# Fitting an antibody to the helical face of a monooxygenase

How can an antibody grip a surface where hydrophobic side chains lie among charges of both signs? Burying the former is favorable, but covering the latter costs them their water, so they need polar partners. That is the problem posed by this largely helical site on an antibiotic biosynthesis monooxygenase from Bacteroidota.

Target sequence: MIIRIVKMTFLPEGIPDFLSLFEARKSQIRSQEGCTHLELLKDLAQDNIYFTYSYWEDPKYLEQYRNSAFFADTWAKTKALFQDKAQAWSVVREVVLA

Starting antibody Fv: VH: QVQLQESGPGLVKPSETLSLTCTVSGGSINSRIPGLGWIRQPPGKGLEWIGSIYNSGSTYYNPSLKSRVTISVDTSKNQFSLKMNSMTAADTAVYYCARRGVRRSRSGSTTTITVEYYWGQGTLVTVSS VL: QSALTQPPSVSGAPGQRVAISCTGSSADGGDFGGVHWYQQLPRTAPKLLIYGAEFRASGVPDRFSGSQSGTSASLVITGLQPEDEADYFCQSSDKKERALVFGTGTKVTVL

Computed backbone of the complex, before any changes:
């Protein structure tokens, strides 16, 4: 199980467009093979910074998703709204406390 | 039902400062992602963006107007304002305030987002001696 | 100075399809963001129809649709109705100047 974190910094005028795109696409992202969790997070201090936070059973499913035509279309539309380049991390849980 | 209403003088003398206020009702201007803005339309002509203020306090202005425009927000009164210095006859227009809104609804563990865009009715400002 | 150019007018009979183009040009070579479309009935404020190039605003009939490719966008009205007679404006952002730009406007006439 891996956690995929994507940080996106938006032009302020593009934020409503991004939120609408995510609303339209979120169920299809969440239903991708191997995806077990999806959240959209907003930075507490900077209103134009958002994160996707998703769990994938194996790196192969994330790569399969990222190579799909659906991802290519969704990302192209999302990227058009950026103020800055996105950053992304694929991580594993190193330590977990209950 | 979010509503916007412009208020201010309908007549301004040349070289004077226009001051307009937009009052928002039916929703807070403090909501997560409002873009608050001013747009104008000269009679019989197209729309011209004047400027916008976003939730972070960041303001952006039309480059051709930037030197004489200020937009500000008064959250305690649920209002935002336009000041435009050095008015000329070319500034005669209908002035609109506008707000981008996001409405959230929750059903179980799922949040649904609706993007909404509200305009005031507009107010005619005539610049005449 | 950035600009969005629209045809001054288009017309169609009831039930027909009309398309309105919106073409961006930028003197500073900057890109435009997603395109929005507004309908303005006579003596009223503009009303949002399409946002983010393709998403219909709440309550907008599905006979209105939008698309965008690069600096060009299109609004299509199918099944044209008498109440669609209005002015239509596109709007985008100049990413470099961080400025909003409205299109020149298109009058739709229903014959």

Every structure and outcome here is computed, with the effect of each mutation inferred from a predicted complex and never measured. Numbering runs sequentially along each chain. Antibody residues are marked VH or VL, and unmarked residues are the target's.

## The first loops and their neighbors

Problem 1. What does VH Pro34→Tyr/VL Gly33→Val do to binding?

Solution. It strengthens predicted binding, and this variant becomes the running best. Neither original residue makes steady contact. VH Tyr34 now lies against Ile15 and Pro16 and hydrogen-bonds to Tyr50, while VL Val33 grazes Leu11, Ala80 and Leu81. The added hydrophobic contact plausibly outweighs lost hydrogen bonds to Asp17 and Lys26, though neither mutation can take sole credit.

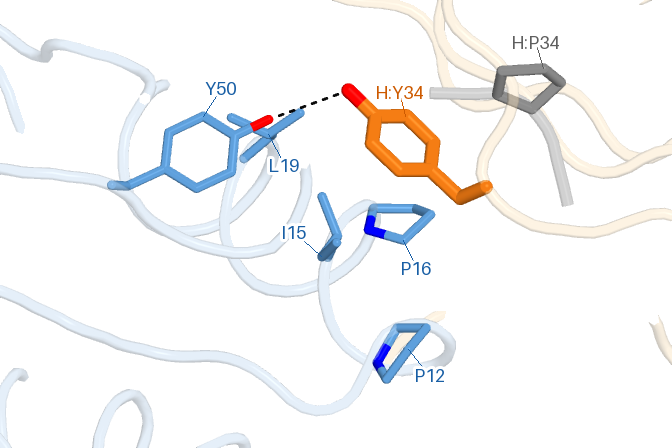
VH Pro34→Tyr near Ile15, Pro16 and Tyr50, with the old side chain gray, the new one orange and target residues blue. Throughout, dashed lines are the polar contacts of just the one model drawn; the discussion ignores those that don't recur across predictions.

Problem 2. True or false: with VH Tyr34→Met/VH Tyr54→Ala, the antibody no longer binds as well as the running best.

Solution. True; it is predicted to bind far less well. The rings covered Pro12, Glu13, Ile15 and Pro16. Without them no reliable complex emerges, so there are no new contacts to interpret.

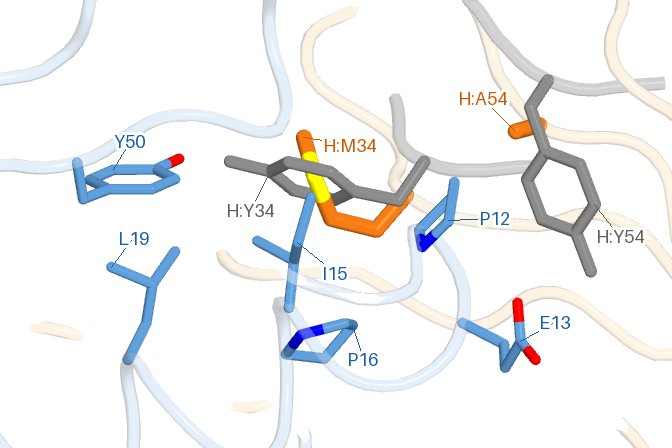
VH Tyr34→Met/VH Tyr54→Ala near Pro12, Glu13, Ile15 and Pro16.

Problem 3. Say what VL Gly34→Leu/VL Asp94→Leu/VL Leu100→Lys does to the interaction.

Solution. It tightens the modelled interaction, and all three mutations carry forward. VL Gly34 only brushed Asp17, whereas leucine rests on Lys77, Ala80 and Leu81. VL Leu94 makes no steady contact, and VL Lys100 just reaches Glu13. VL Glu54 also gains salt bridges to Arg25 and Lys77. Covering the hydrophobic patch is an attractive explanation, but is not tested alone.

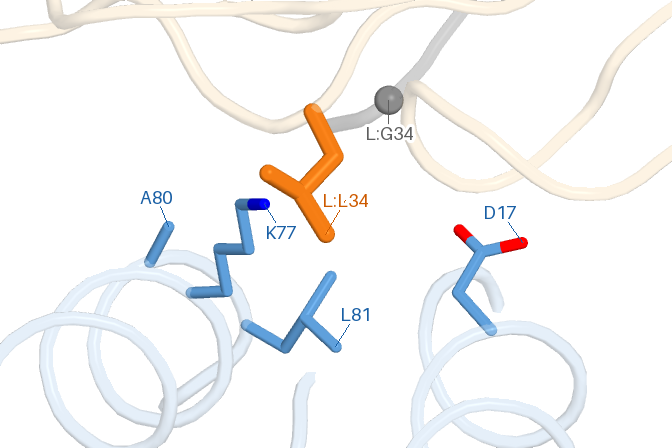
VL Gly34→Leu with Asp17, Lys77, Ala80 and Leu81.

## Around Leu11, Pro12 and Ala80

Problem 4. Would the VH Arg104→Lys/VL Tyr51→Arg/VL Lys95→Arg variant bind better or worse than the running best?

Solution. Far worse, by prediction. VL Lys95 lay against Leu11 and Ala80 and hydrogen-bonded to the backbone of Lys79, Ala80 and Phe82; arginine keeps only the Phe82 bond. A compact ammonium group may suit clustered carbonyls better than a flat guanidinium does. The other mutations give up packing on Leu19 and Ser20, so the cause may be shared.

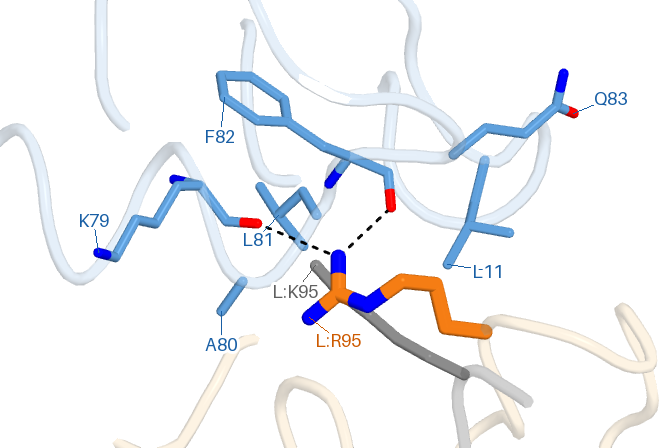
VL Lys95→Arg beside Leu11, Lys79, Ala80 and Phe82.

Problem 5. What does VH Tyr54→Ser/VL Val33→Ile do to binding?

Solution. It greatly weakens predicted binding. VH Tyr54 covered Pro12 and Glu13 and hydrogen-bonded to the latter, while serine makes no steady contact. VL Ile33, though larger than valine, sits more loosely at Ala80. VL Lys95 also loses its bond to the Ala80 backbone, suggesting a disturbance beyond the mutated residues.

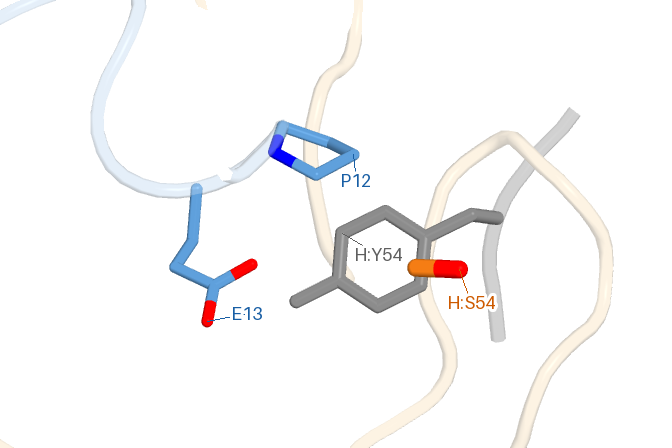
VH Tyr54→Ser near Pro12 and Glu13.

Problem 6. True or false: with VH Tyr54→Ser/VL Lys95→Gln, the antibody no longer binds as well as the running best.

Solution. True; expected binding is much poorer. VH Ser54 touches Pro12 but not Glu13. VL Gln95 retains contact with Ala80 but none of the lysine's backbone bonds. This again suggests that the ammonium group matters, although the serine confounds the comparison.

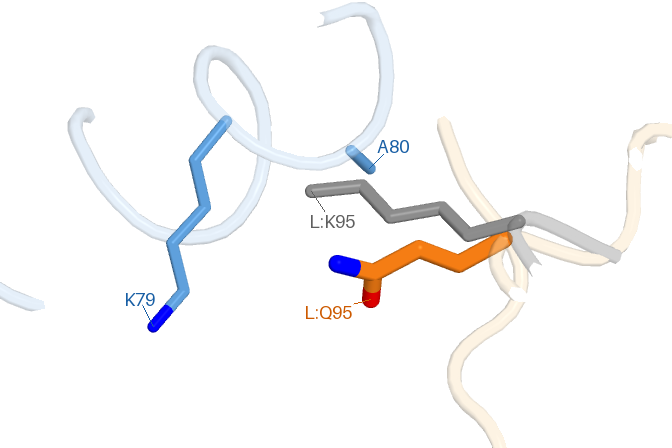
VL Lys95→Gln near Lys79 and Ala80, with the old binder laid onto the new pose.

Problem 7. Say what VH Tyr54→His/VL Leu34→Lys does to the interaction.

Solution. It sharply loosens the predicted interaction, leaving no trustworthy pose. Lysine would put a positive charge where leucine met Lys77, Ala80 and Leu81, risking both repulsion and burial. The histidine's share is unknown.

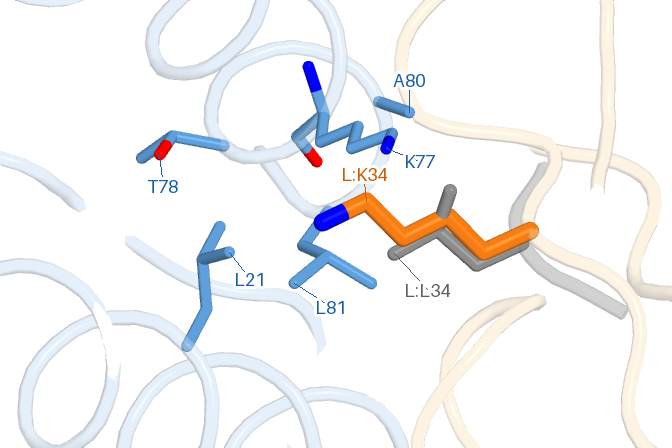
VL Leu34→Lys near Lys77, Ala80 and Leu81, with the variant laid onto the earlier design's pose.

## Along Glu13, Asp17 and Ser20

Problem 8. Would the VH Thr111→Gln/VL Gly52→Asp variant bind better or worse than the running best?

Solution. Much worse in the prediction, which finds no dependable pose. VH Thr111 only skimmed Glu23 and Lys26. VL Gly52 lay just by Asp17, so an aspartate there could crowd the site and set like charges together.

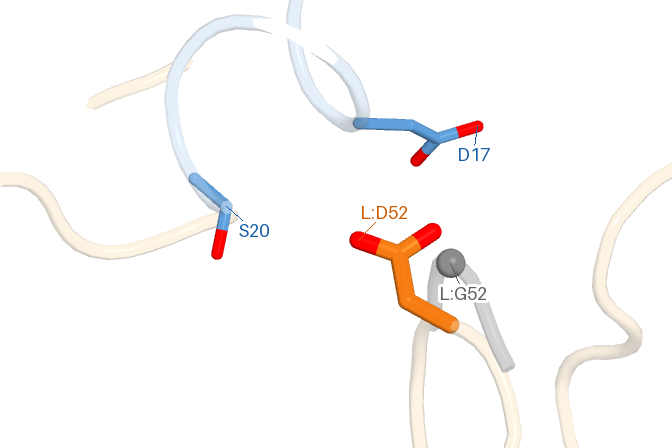
VL Gly52→Asp near Asp17 and Ser20.

Problem 9. What does VH Arg100→Asn/VL Arg98→Leu do to binding?

Solution. It weakens computed binding. VH Arg100 formed a salt bridge with Asp17, bonded to the Glu13 backbone and leaned on Pro16; asparagine scarcely reaches Glu13. VL Leu98 keeps the contact with Leu11 but loses Pro12 and the Glu13 salt bridge. These acids appear to favor positive partners.

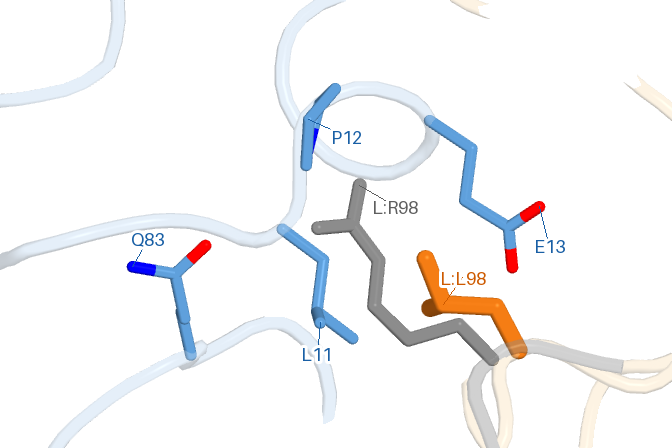
VL Arg98→Leu beside Leu11, Pro12 and Glu13.

Problem 10. True or false: with VH Tyr34→Lys/VH Arg100→Tyr, the antibody no longer binds as well as the running best.

Solution. True; it is predicted to bind less well. Neither new residue makes steady contact, so their predecessors' packing on Ile15 and Pro16 and the Asp17 salt bridge disappear. A ring and a positive charge are still present, but placement seems to count for more than composition.

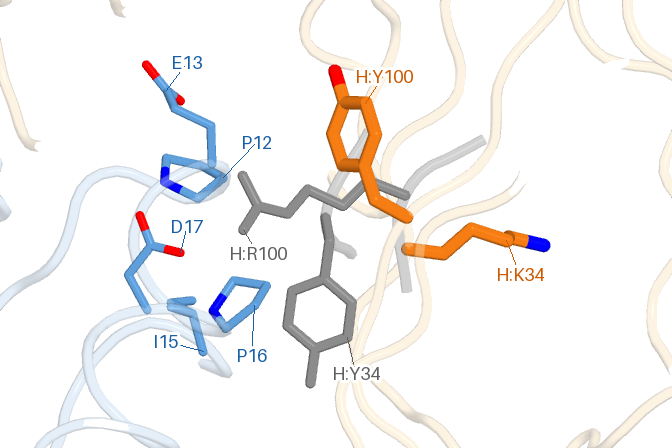
VH Tyr34→Lys/VH Arg100→Tyr near Glu13, Ile15, Pro16 and Asp17.

Problem 11. Say what VH Tyr54→Leu/VL Tyr51→Arg does to the interaction.

Solution. It loosens the modelled interaction. VH Leu54 only grazes Pro12 and Glu13, without the hydrogen bond. VL Arg51, a framework residue, preserves both packing and bonding to Ser20. Elsewhere VL Glu54 loses its Lys77 salt bridge and approaches the like-charged Asp73, which may contribute.

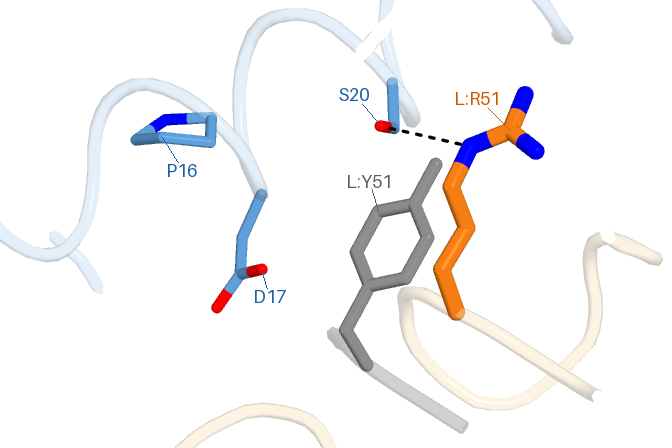
VL Tyr51→Arg near Pro16, Asp17 and Ser20.

## The second heavy-chain loop

Problem 12. Would the VH Tyr54→Asn/VH Asn55→His variant bind better or worse than the running best?

Solution. Better, by prediction, and it becomes the running best. The tyrosine's contacts with Pro12 and Glu13 vanish, as does the old asparagine's faint touch on Asp47, and neither newcomer engages the target steadily. The contacts do not explain the gain. VH Tyr54 is evidently replaceable, so the earlier setbacks, each involving another mutation too, cannot simply be blamed on losing its ring.

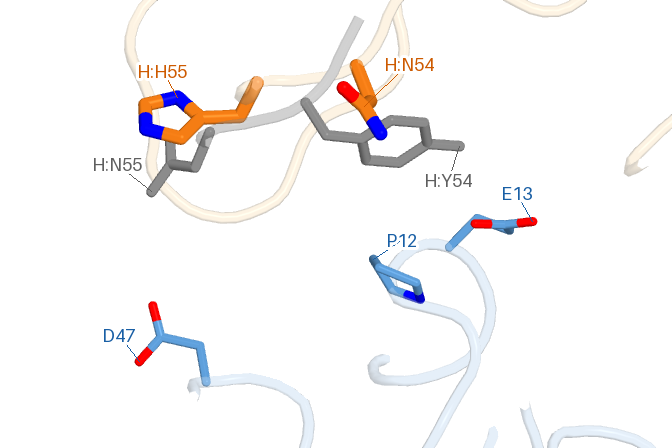
VH Tyr54→Asn/VH Asn55→His with Pro12, Glu13 and Asp47.

## From Pro16 to Lys26

Problem 13. What does VH Val102→Pro/VH Thr111→Asp/VL Phe55→Leu do to binding?

Solution. It greatly weakens predicted binding. VL Phe55 spanned Ser20, Leu21 and Ala24, but leucine reaches only Ser20, suggesting that this surface suits a broad ring. VH Asp111 loses the backbone hydrogen bond to Glu23 and brings a negative charge near it. VH Pro102 keeps the Pro16 contact, though it could constrain the loop.

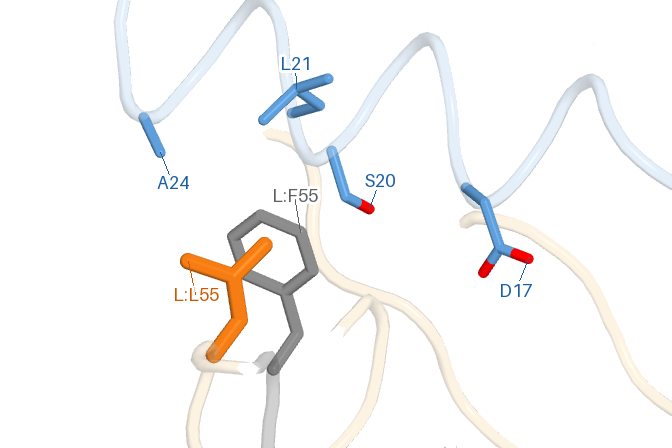
VL Phe55→Leu beside Ser20, Leu21 and Ala24.

Problem 14. True or false: with VH Arg104→Gly/VH Ile113→Leu/VH Val115→Ala, the antibody no longer binds as well as the running best.

Solution. True; expected binding falls. Yet VH Leu113 still meets Leu19, VH Ala115 settles against Pro16, and VH Gly104 forfeits only a glancing touch on Leu19. The contacts offer little explanation; a more flexible loop is one possibility.

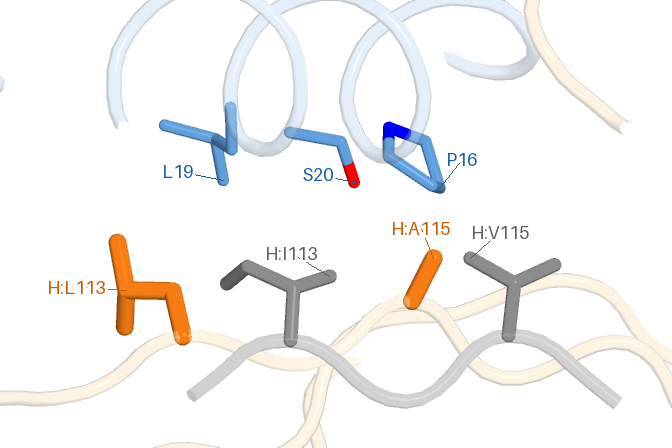
VH Ile113→Leu/VH Val115→Ala near Pro16, Leu19 and Ser20.

Problem 15. Say what VH Ser109→His/VL Gly52→Ala does to the interaction.

Solution. It loosens the computed interaction. VH His109 loses the serine's faint contact with Lys26. VL Ala52 presses on Asp17, and VH Arg100 loses its bond to the Glu13 backbone. Together with trial 8, this suggests little room beside Asp17, even for a methyl group.

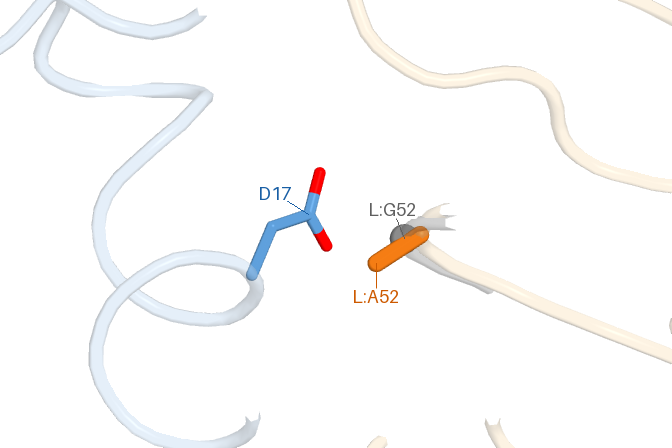
VL Gly52→Ala beside Asp17.

## The patch at Leu81

Problem 16. Would the VH Arg106→Tyr/VL Val33→Leu/VL Leu34→Gly variant bind better or worse than the running best?

Solution. Far worse, as modelled. VH position 106 makes no steady contact either way. VL Leu33 gains packing on Leu11 and Leu81, but VL Gly34 abandons Lys77 and Leu81. The VL Glu54 bridge to Arg25 and the VL Phe55 contact with Ala24 also go. Leucine at VL 33 apparently cannot stand in for leucine at VL 34.

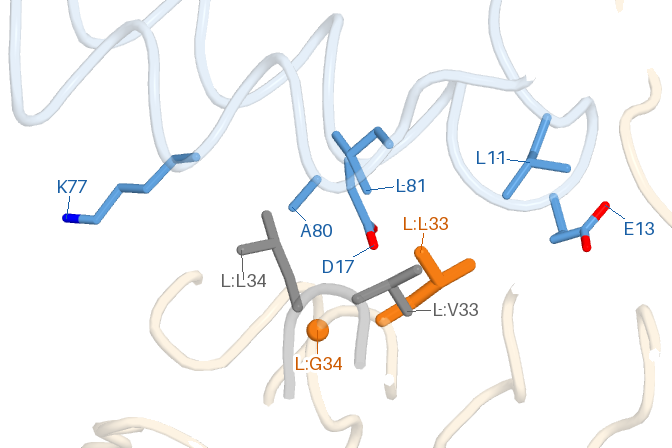
VL Val33→Leu/VL Leu34→Gly near Leu11, Lys77, Ala80 and Leu81.

## What this target wants

The best design overall comes from trial 12 and is predicted to bind far better than the start, with a confidently modelled interface. It carries VH Pro34→Tyr/VH Tyr54→Asn/VH Asn55→His and VL Gly33→Val/VL Gly34→Leu/VL Asp94→Leu/VL Leu100→Lys.

Final sequence: VH: QVQLQESGPGLVKPSETLSLTCTVSGGSINSRIYGLGWIRQPPGKGLEWIGSINHSGSTYYNPSLKSRVTISVDTSKNQFSLKMNSMTAADTAVYYCARRGVRRSRSGSTTTITVEYYWGQGTLVTVSS VL: QSALTQPPSVSGAPGQRVAISCTGSSADGGDFVLVHWYQQLPRTAPKLLIYGAEFRASGVPDRFSGSQSGTSASLVITGLQPEDEADYFCQSSLKKERAKVFGTGTKVTVL

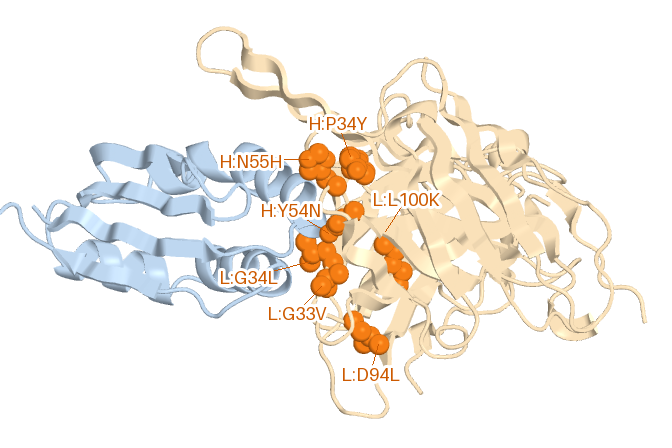
The whole final complex, with the target pale blue, the binder pale orange and side chains that differ from the start shown as orange spheres.

The predictions favor matched charges: VH Arg100 at Asp17, VL Arg98 at Glu13, and VL Glu54 at Arg25 and Lys77. They favor lysine at VL 95, its stem against Leu11 and Ala80 and its tip bonding to the backbone of Lys79 and Phe82.

Between those charges they favor hydrophobic cover: VL Leu34 on Lys77 and Leu81, aromatic VL Phe55 across Leu21 and Ala24, VH Val102 on Pro16 and VH Ile113 on Leu19. VL Tyr51 hydrogen-bonds to Ser20, and the backbone of VH Thr111 to Glu23. The retained VH Tyr34, VH Asn54 and VH His55 are not among the final steady contacts, so their roles remain uncertain.

The predictions disfavor a side chain at VL 52, lysine or glycine at VL 34, a smaller residue at VL 55, and replacing the positive residues above, even VL Lys95 with arginine. Because every trial combines mutations, these preferences remain inferences.